# Substitutions in a minibinder against the MPN domain of Pcar_0065

The target was the MPN domain of the UPF0758 protein Pcar_0065 from Syntrophotalea carbinolica. The site occupied by the 90-residue minibinder was a largely helical surface bordered by loops.

Target sequence: RYTSPQAVFAHFHERLRDHKRERFIALLLDSKNRLLREVGISEGSLTASIVHPRDVFAPVVRESAAAVLFVHNHPSGDPSPSREDLDITQRLREVGELMGVRVLDHIIIGDEGYVSLADRGVL

Starting binder sequence: QPAELSLSDGARYRFPEPESFDVERLRRVLHVLFGLPNIRLDIRRDGNHFHAEVTARLDDGSLLEGDVFARIDDDGWVHLRQENFEIRPQ

Here is the predicted structure of the unmutated complex.
């Protein structure tokens, strides 16, 4: 069901943009990119020390997922990635490569739009 | 919680290069899945089957012990199952 950053944005925009705190969500996908499960990973300030790879990848194993995609919002409304966003993305990508699990994208939701880290060449 | 790893009912995930899945790969995978800095993993391989004896000292001083069994099939599925996990107070 999730075929593009635009589709992810359309699905999550109203759910996330008005939240006063950052919410970090992992989307567990099957081999055809259909959603198996949404996993809330953290709420509040997003730092590398708060997001543990176990919290993402243990659910991947339990659900037999083939891939994972991340979504989070910036309460500021500005979807531009922070350094922390880039650091967490790279860390989770490295763990995904170690485990053999594809990390497809990380979508940052703002008030008026989004940033796809895959489109930015981060992933 | 250590028991929240929750591999007791068995699980699997897809690893795209099954011929490269070895003891060191499994060790690193289990380090990720348990998330315990002091975890000790004694892993033996027999063919496409793996047995990991797990020991960890938890933050409260208690001892976690148990077994993880893994199997990699030709289609690249890594099958994981945990058995005999218990926590002993210090």
């Amino acid at each position: 069901r999730y075929t593009s950053p635009q589709a992810v944005f359309a699905h999550f925009h109203e759910r996330l943009r008005d939240h006063k705190r950052e919410r970090f969500i992992a989307l567990l996908l099957d081999s055809k990119n259909r959603l198996l499960r949404e996993v809330g990973i953290s709420e509040g300030s997003l730092t590398a020390s708060i997001v543990h790879p176990r919290d993402v990848f243990a659910p991947v194993v339990r659900e037999s997922a083939a891939a994972v995609l991340f979504v989070h919002n910036h309460p500021s409304g500005d979807p531009s990635p922070s350094r922390e966003d880039l650091d967490i993305t790279q860390r989770l990508r490295e763990v995904g490569e170690l485990m053999g699990v594809r990390v497809l994208d990380h979508i940052i939701i703002g008030d008026e739009g989004y940033v796809s880290l895959a489109d930015r060449g981060v992933l | 919680q250590p028991a929240e790893l929750s591999l007791s009912d068995g699980a699997r995930y897809r690893f795209p290069e099954p011929e490269s899945f070895d003891v060191e790969r499994l060790r690193r995978v289990l380090h990720v899945l348990f998330g315990l800095p002091n975890i000790r993993l004694d892993i033996r391989r027999d063919g496409n089957h793996f047995h990991a004896e797990v020991t960890a000292r938890l933050d409260d001083g208690s001892l976690l012990e148990g077994d993880v069994f893994a199997r990699i099939d030709d289609d690249g599925w890594v099958h994981l199952r945990q058995e005999n996990f218990e926590i002993r107070p210090q």

The site combined nonpolar target residues (P53, F57, A58, V61, V95, L98, M99) with polar ones (R54, R62, S64). The starting binder engaged it mainly through its N-terminal loop, first strand and first helix. All structures and changes in binding were computed, and none was checked experimentally.

Each mutant was made from, and compared with, the best design so far, termed the incumbent. Residues belong to the binder unless assigned to the target.

## E4P and R12K

E4, in the N-terminal loop, grazed target R54 and R62, while R12, in the first strand, made a backbone hydrogen bond to target S64. Computed binding was essentially unchanged, and the incumbent stayed. P4 had no lasting contact, and K12 formed backbone-to-backbone hydrogen bonds with target V61 and S64. Backbone bonding probably suited either long, basic residue.

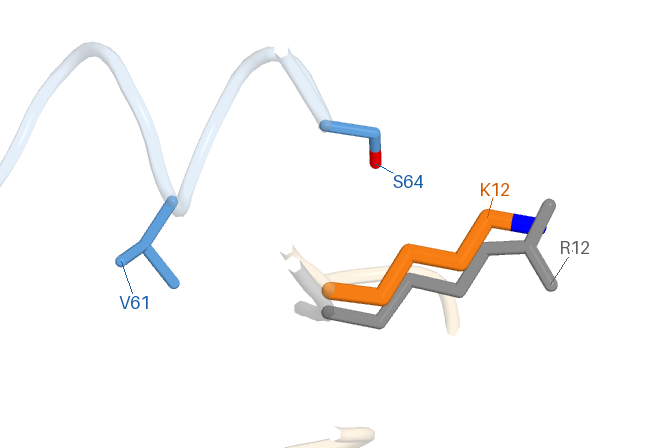
R12K beside target V61 and S64, with the old side chain in gray, the new one in orange and target residues in blue. The close-ups each come from a single predicted structure, whose polar contacts are dashed; the text follows the consensus of the predictions, so the two can differ.

## P16I and V29D

Loop residue P16 rested on target G100, and V29, in the first helix, on target M99. The modelled interface deteriorated. The binder adopted a different pose, with I16 against target D55 and A58 and D29 against target I50. The cost of burying a carboxylate against methionine may have driven the move.

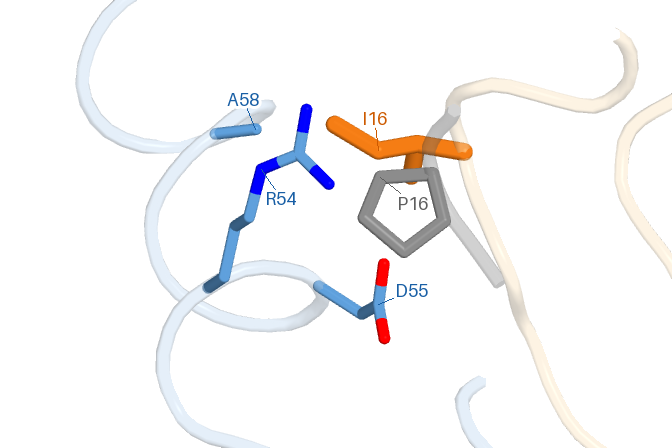
P16I with target R54, D55 and A58, the old binder superposed on the new pose.

## E4H, R14Y and V32I

E4 skimmed target R54 and R62, first-strand R14 skimmed target A65 and G100, and helical V32 sat against target P53, V95 and M99. Computed binding went down. H4 made a backbone hydrogen bond to target R54, Y14 remained peripheral, and I32 exchanged target P53 for L98. L33 lost target F57, suggesting that the larger isoleucine unseated the helix, although its effect was not isolated.

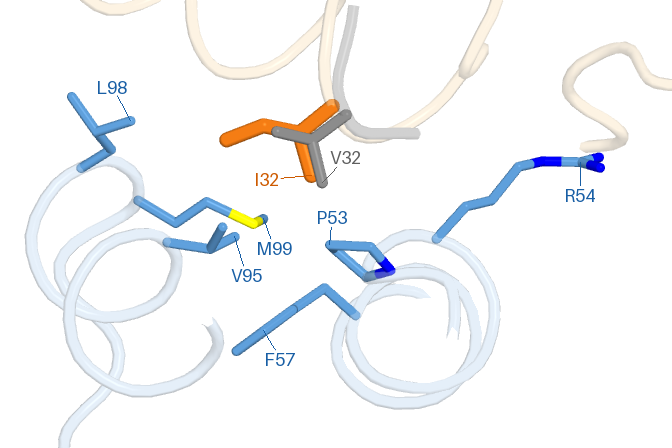
V32I among target P53, R54, F57, V95, L98 and M99.

## E4N and R25W

E4 lay at the fringe of target R54 and R62, and helical R25 hydrogen-bonded to the backbone of target L98. The modelled interface deteriorated sharply, and the binder could not be placed reliably. Exchanging a flexible, charged donor for a bulky ring was a possible cause, but no contacts were available to support this.

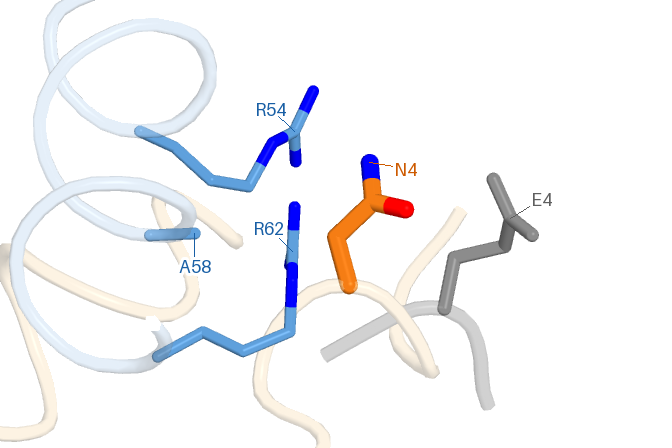
E4N with target R54, A58 and R62.

## Y13F

Y13, in the first strand, lay against target V61, M99 and V101 and hydrogen-bonded to the backbone of target M99. With this single substitution computed binding went up, and the mutant became the incumbent. F13 kept its contact with target M99, and V29 gained target L98, although several other contacts lapsed. This nonpolar patch probably favored a ring without a hydroxyl, whose hydrogen bond may not have repaid the cost of shedding water.

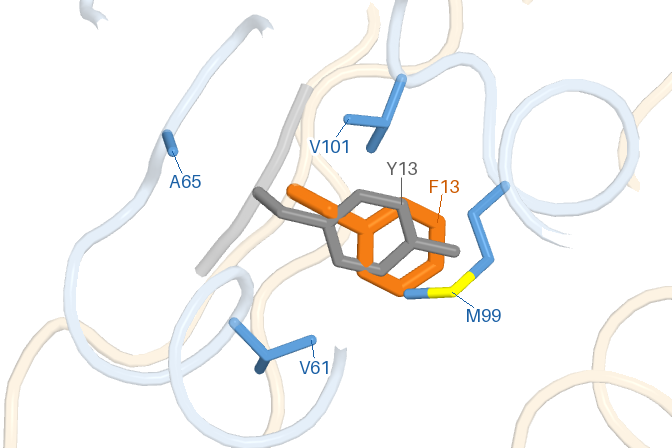
Y13F among target V61, A65, M99 and V101.

## E4P and G35D

Both E4 and G35, the latter in the loop after the first helix, made only glancing contact with target R54. The modelled interface improved slightly, and both substitutions were carried forward. D35 lay against target R54, to which A3 and P4 made backbone hydrogen bonds. Charge attraction from the aspartate, stiffening by the proline, or both may have contributed.

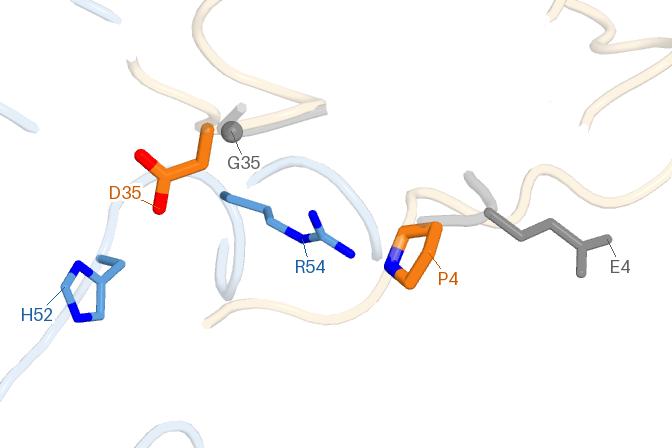
G35D and E4P with target H52 and R54.

## F13Y, D35G and L41F

In the incumbent, F13 contacted target V61 and M99, D35 contacted target R54, and second-strand L41 had no persistent target partner. Computed binding went down steeply. Y13 added target V101, G35 scarcely reached target R54, and F41 stayed off the interface. Restoring the hydroxyl and removing the carboxylate plausibly undid earlier gains, though F41 could also have strained the fold.

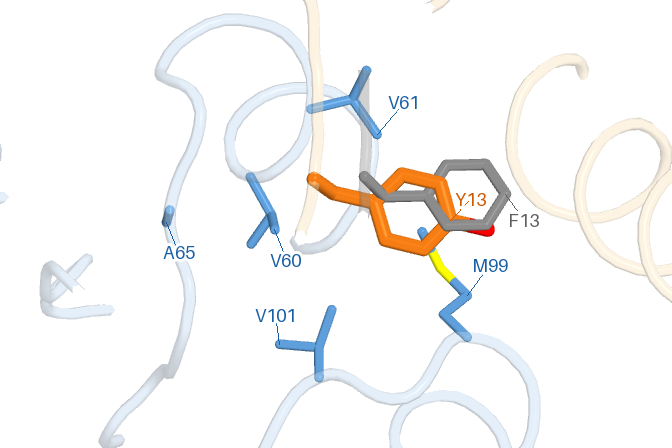
F13Y among target V60, V61, A65, M99 and V101.

## S6D

S6, in the N-terminal loop, made a backbone hydrogen bond to target R62. Computed binding held level, so the substitution was not kept. D6 preserved that bond, and S8 gained a hydrogen bond to the same arginine. No salt bridge appeared, which may explain why the added charge brought little.

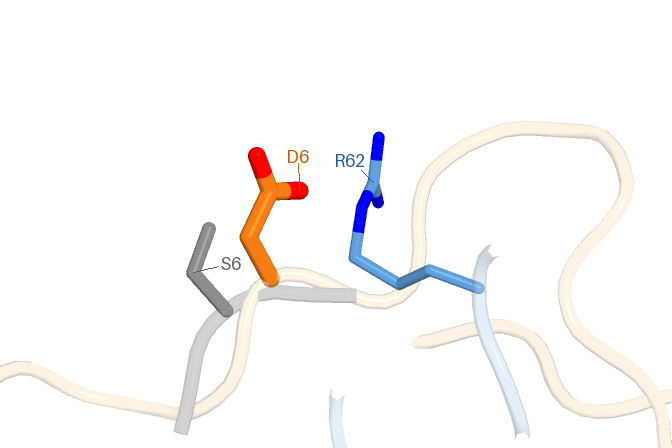
S6D beside target R62.

## S6D and H31E

Here the substitution of S6, with its backbone bond to target R62, was paired with one at helical H31, which lacked a stable target contact. The modelled interface neither improved nor deteriorated appreciably, and the incumbent stayed. D6 only brushed target R62 and E31 remained unengaged, so neither acid seemed to find a firm partner.

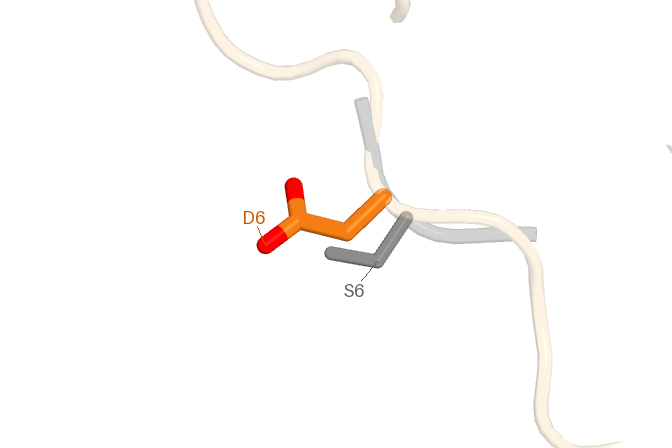
S6D, with no target residue near enough to be drawn.

## A3E, R25I and R28V

Loop residue A3 made a backbone hydrogen bond to target R54. Helical R25 and R28 both leaned on target L98, and R25 also bonded to its backbone. Computed binding went far down, leaving no trustworthy pose. Short, branched side chains may have lacked the arginines' reach and suited the helix less well, but A3E could have shared responsibility.

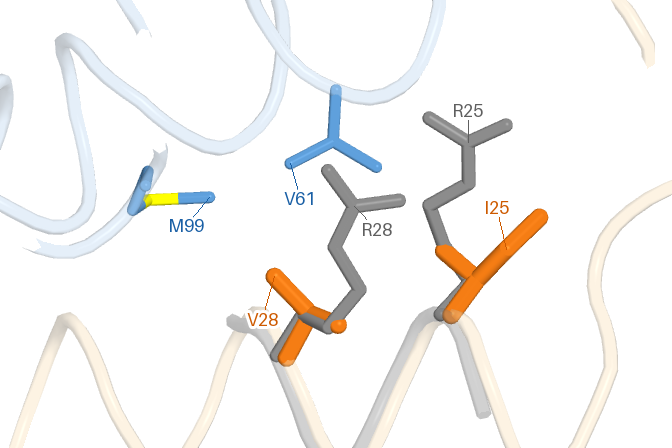
R28V and R25I with target V61 and M99, the old binder overlaid on the new pose.

## S6D, S8G and H31E

S6 had a backbone bond to target R62, nearby loop residue S8 grazed that arginine, and H31 was unengaged. The modelled interface improved, and all three substitutions entered the incumbent. D6 kept the bond, while G8 and E31 made no lasting contact. Because S6D with H31E had been neutral, S8G made the difference in this background. The contacts did not explain it; glycine may have eased the loop's conformation.

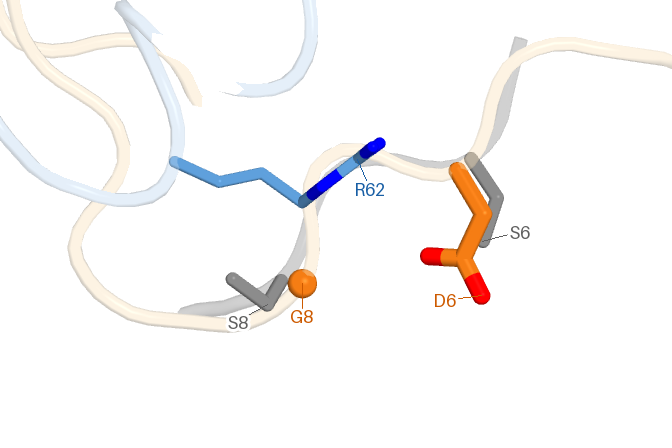
S6D and S8G with target R62.

## A3P and F13Y

A3 had a backbone bond to target R54, and F13 rested on target V61 and M99. In this mutant computed binding went down. Both new residues preserved those contacts, but R12 lost its hydrogen bond to target S64. The result again fitted a preference for phenylalanine at position 13, without excluding a cost from P3.

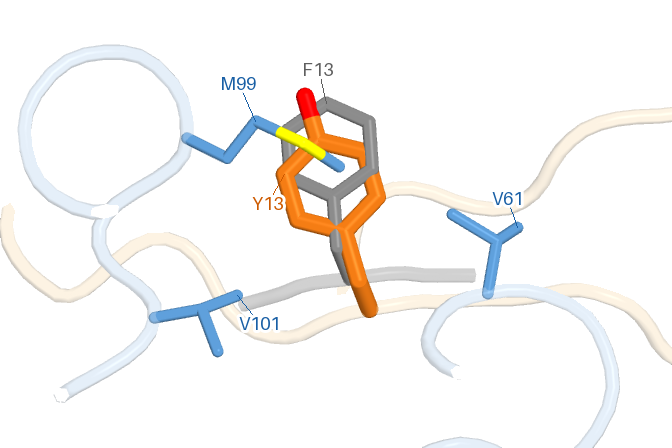
F13Y with target V61, M99 and V101.

## A3L, F69Y and P89D

A3 had its backbone bond to target R54, whereas fourth-strand F69 and C-terminal P89 lay outside the interface. Computed binding hardly moved, and the incumbent was retained. None of the new residues engaged the target, but P4 took up a backbone bond to target R54, perhaps compensating for the one lost.

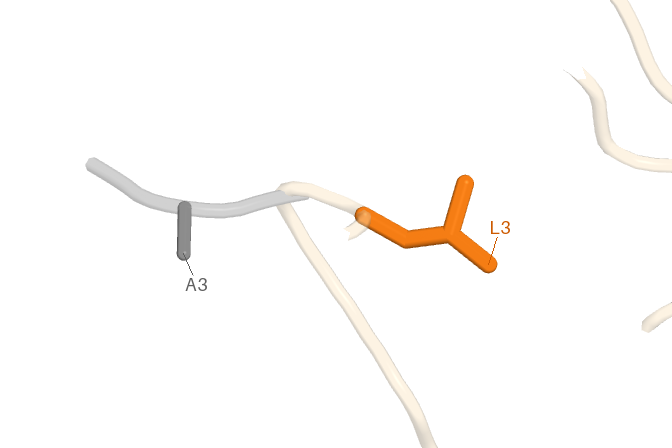
A3L, with the old binder superposed on the new pose and no target residue close enough to show.

## P4E and P16S

These loop prolines made marginal contacts, P4 with target R54 and P16 with target G100. Replacing both caused the modelled interface to deteriorate. E4 made a backbone bond to target R54, but S16 was disengaged, F13 lost target V61, and W77 lost target S64. More flexible loops may have held the neighboring strand less precisely.

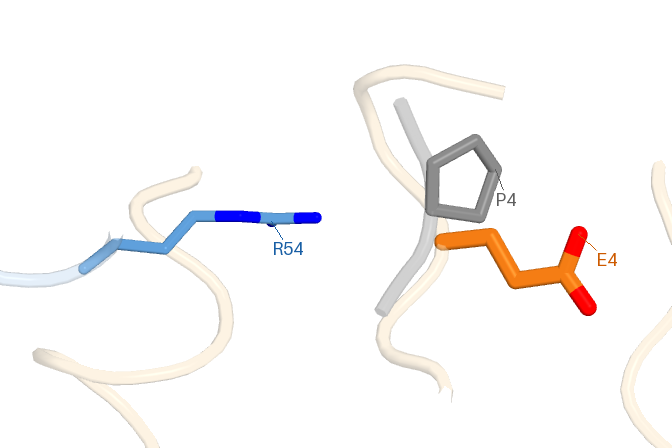
P4E beside target R54.

## I87V and P89D

Neither I87, in the sixth strand, nor P89 had a persistent target contact. Computed binding stayed about the same, and the mutant was not adopted. The contacts were unaltered, presumably because the C-terminal segment played little part in the interface.

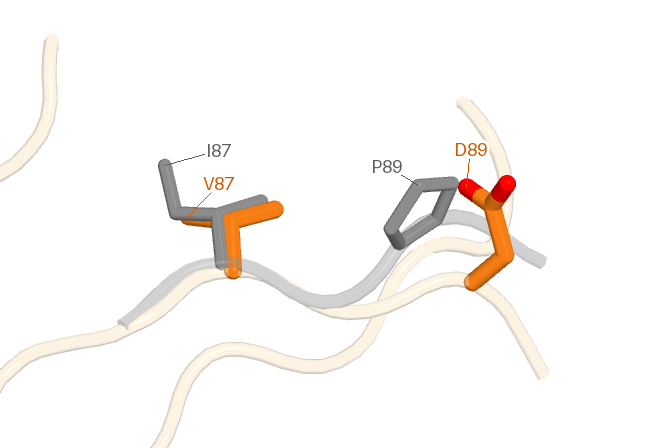
I87V and P89D, with no target residue within drawing range.

## D6S and A11G

D6 made a backbone bond to target R62, and A11, just before the first strand, sat against target V61. Computed binding went down. S6 kept the bond, whereas G11 only skimmed target V61 and R62. Since S6D alone had been neutral earlier, loss of the alanine methyl group was the likelier cause.

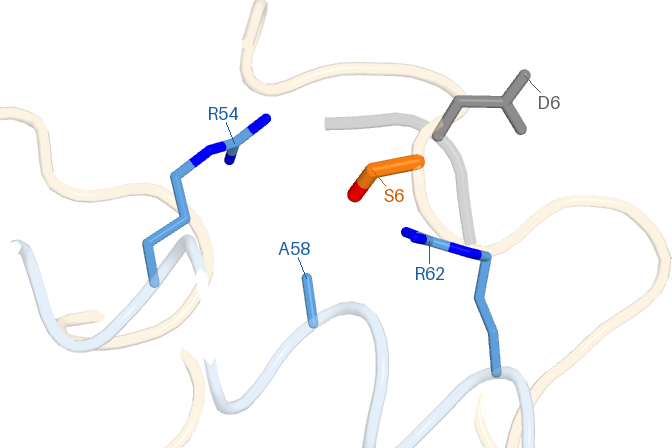
D6S with target R54, A58 and R62.

## A3L

A3, with its backbone bond to target R54, was now substituted alone. The modelled interface was comparable to that of the incumbent, which stayed. L3 found no stable partner, P4 again bonded to target R54, and D35 gained a hydrogen bond to target H52. The loop apparently could meet the arginine through alternative backbone groups.

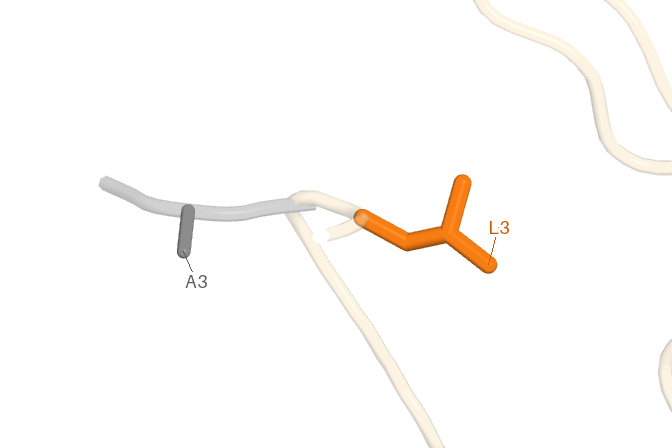
A3L, with the old binder overlaid on the new pose and no target residue near enough to appear.

## L5Q, L7D and R12L

In the N-terminal loop, L5 lay against target R54 and L7 grazed target V61 and R62. R12 paired its backbone with that of target V61 and both touched and hydrogen-bonded to target S64. The modelled interface deteriorated severely, and no dependable placement emerged. Making the loop leucines polar, removing the arginine's polar end, or both may have disrupted this edge of the interface.

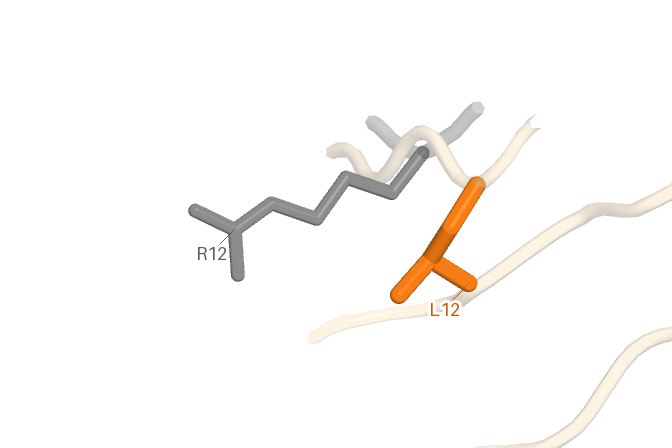
R12L, with the old binder superposed on the new pose and no target residue close enough to draw.

## The overall best design and what the target favored

The best design was the incumbent established by S6D, S8G and H31E, which also carried E4P, Y13F and G35D. Its computed binding was far above that of the start, and its interface was predicted with confidence.

Final binder sequence: QPAPLDLGDGARFRFPEPESFDVERLRRVLEVLFDLPNIRLDIRRDGNHFHAEVTARLDDGSLLEGDVFARIDDDGWVHLRQENFEIRPQ

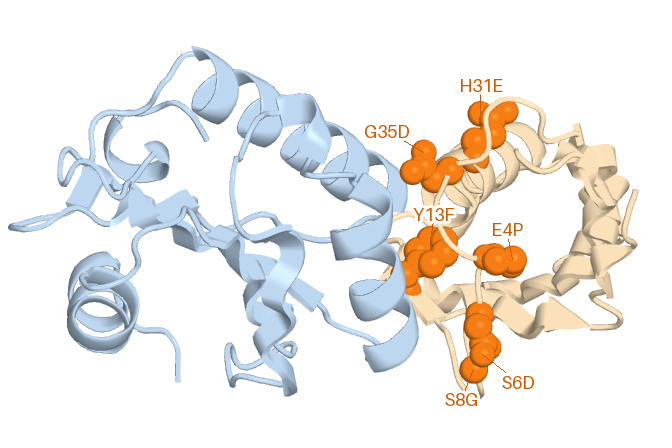
The whole final complex, with the target in pale blue, the binder in pale orange and side chains that differ from the start as orange spheres.

The predictions favored nonpolar side chains over the target's nonpolar helical surface. F13 covered target V61 and M99, and A11 also met target V61. From the first helix, V29 contacted target L98 and M99, V32 target P53 and V95, and L33 target F57, A58 and V61. Phenylalanine over tyrosine at position 13 was the most clearly isolated preference.

Around this center, the favored design held target R54 with L5, the acidic D35 and backbone bonds involving A3 and F34. D6 had a backbone bond to target R62, R12 and W77 met target S64, and R28 lay along target L98. Glycine was preferred at position 8, at least alongside D6 and E31, and lysine appeared acceptable at position 12. Leucine at position 3 and the substitutions at 69, 87 and 89 mattered little.

The predictions disfavored mutants that put a charge at position 29, enlarged V32, trimmed A11, replaced P16, exchanged R12, R25 or R28 for nonpolar residues, or made L5 and L7 polar. Each of these came with other substitutions, so they marked changes to avoid provisionally, with their individual costs unresolved.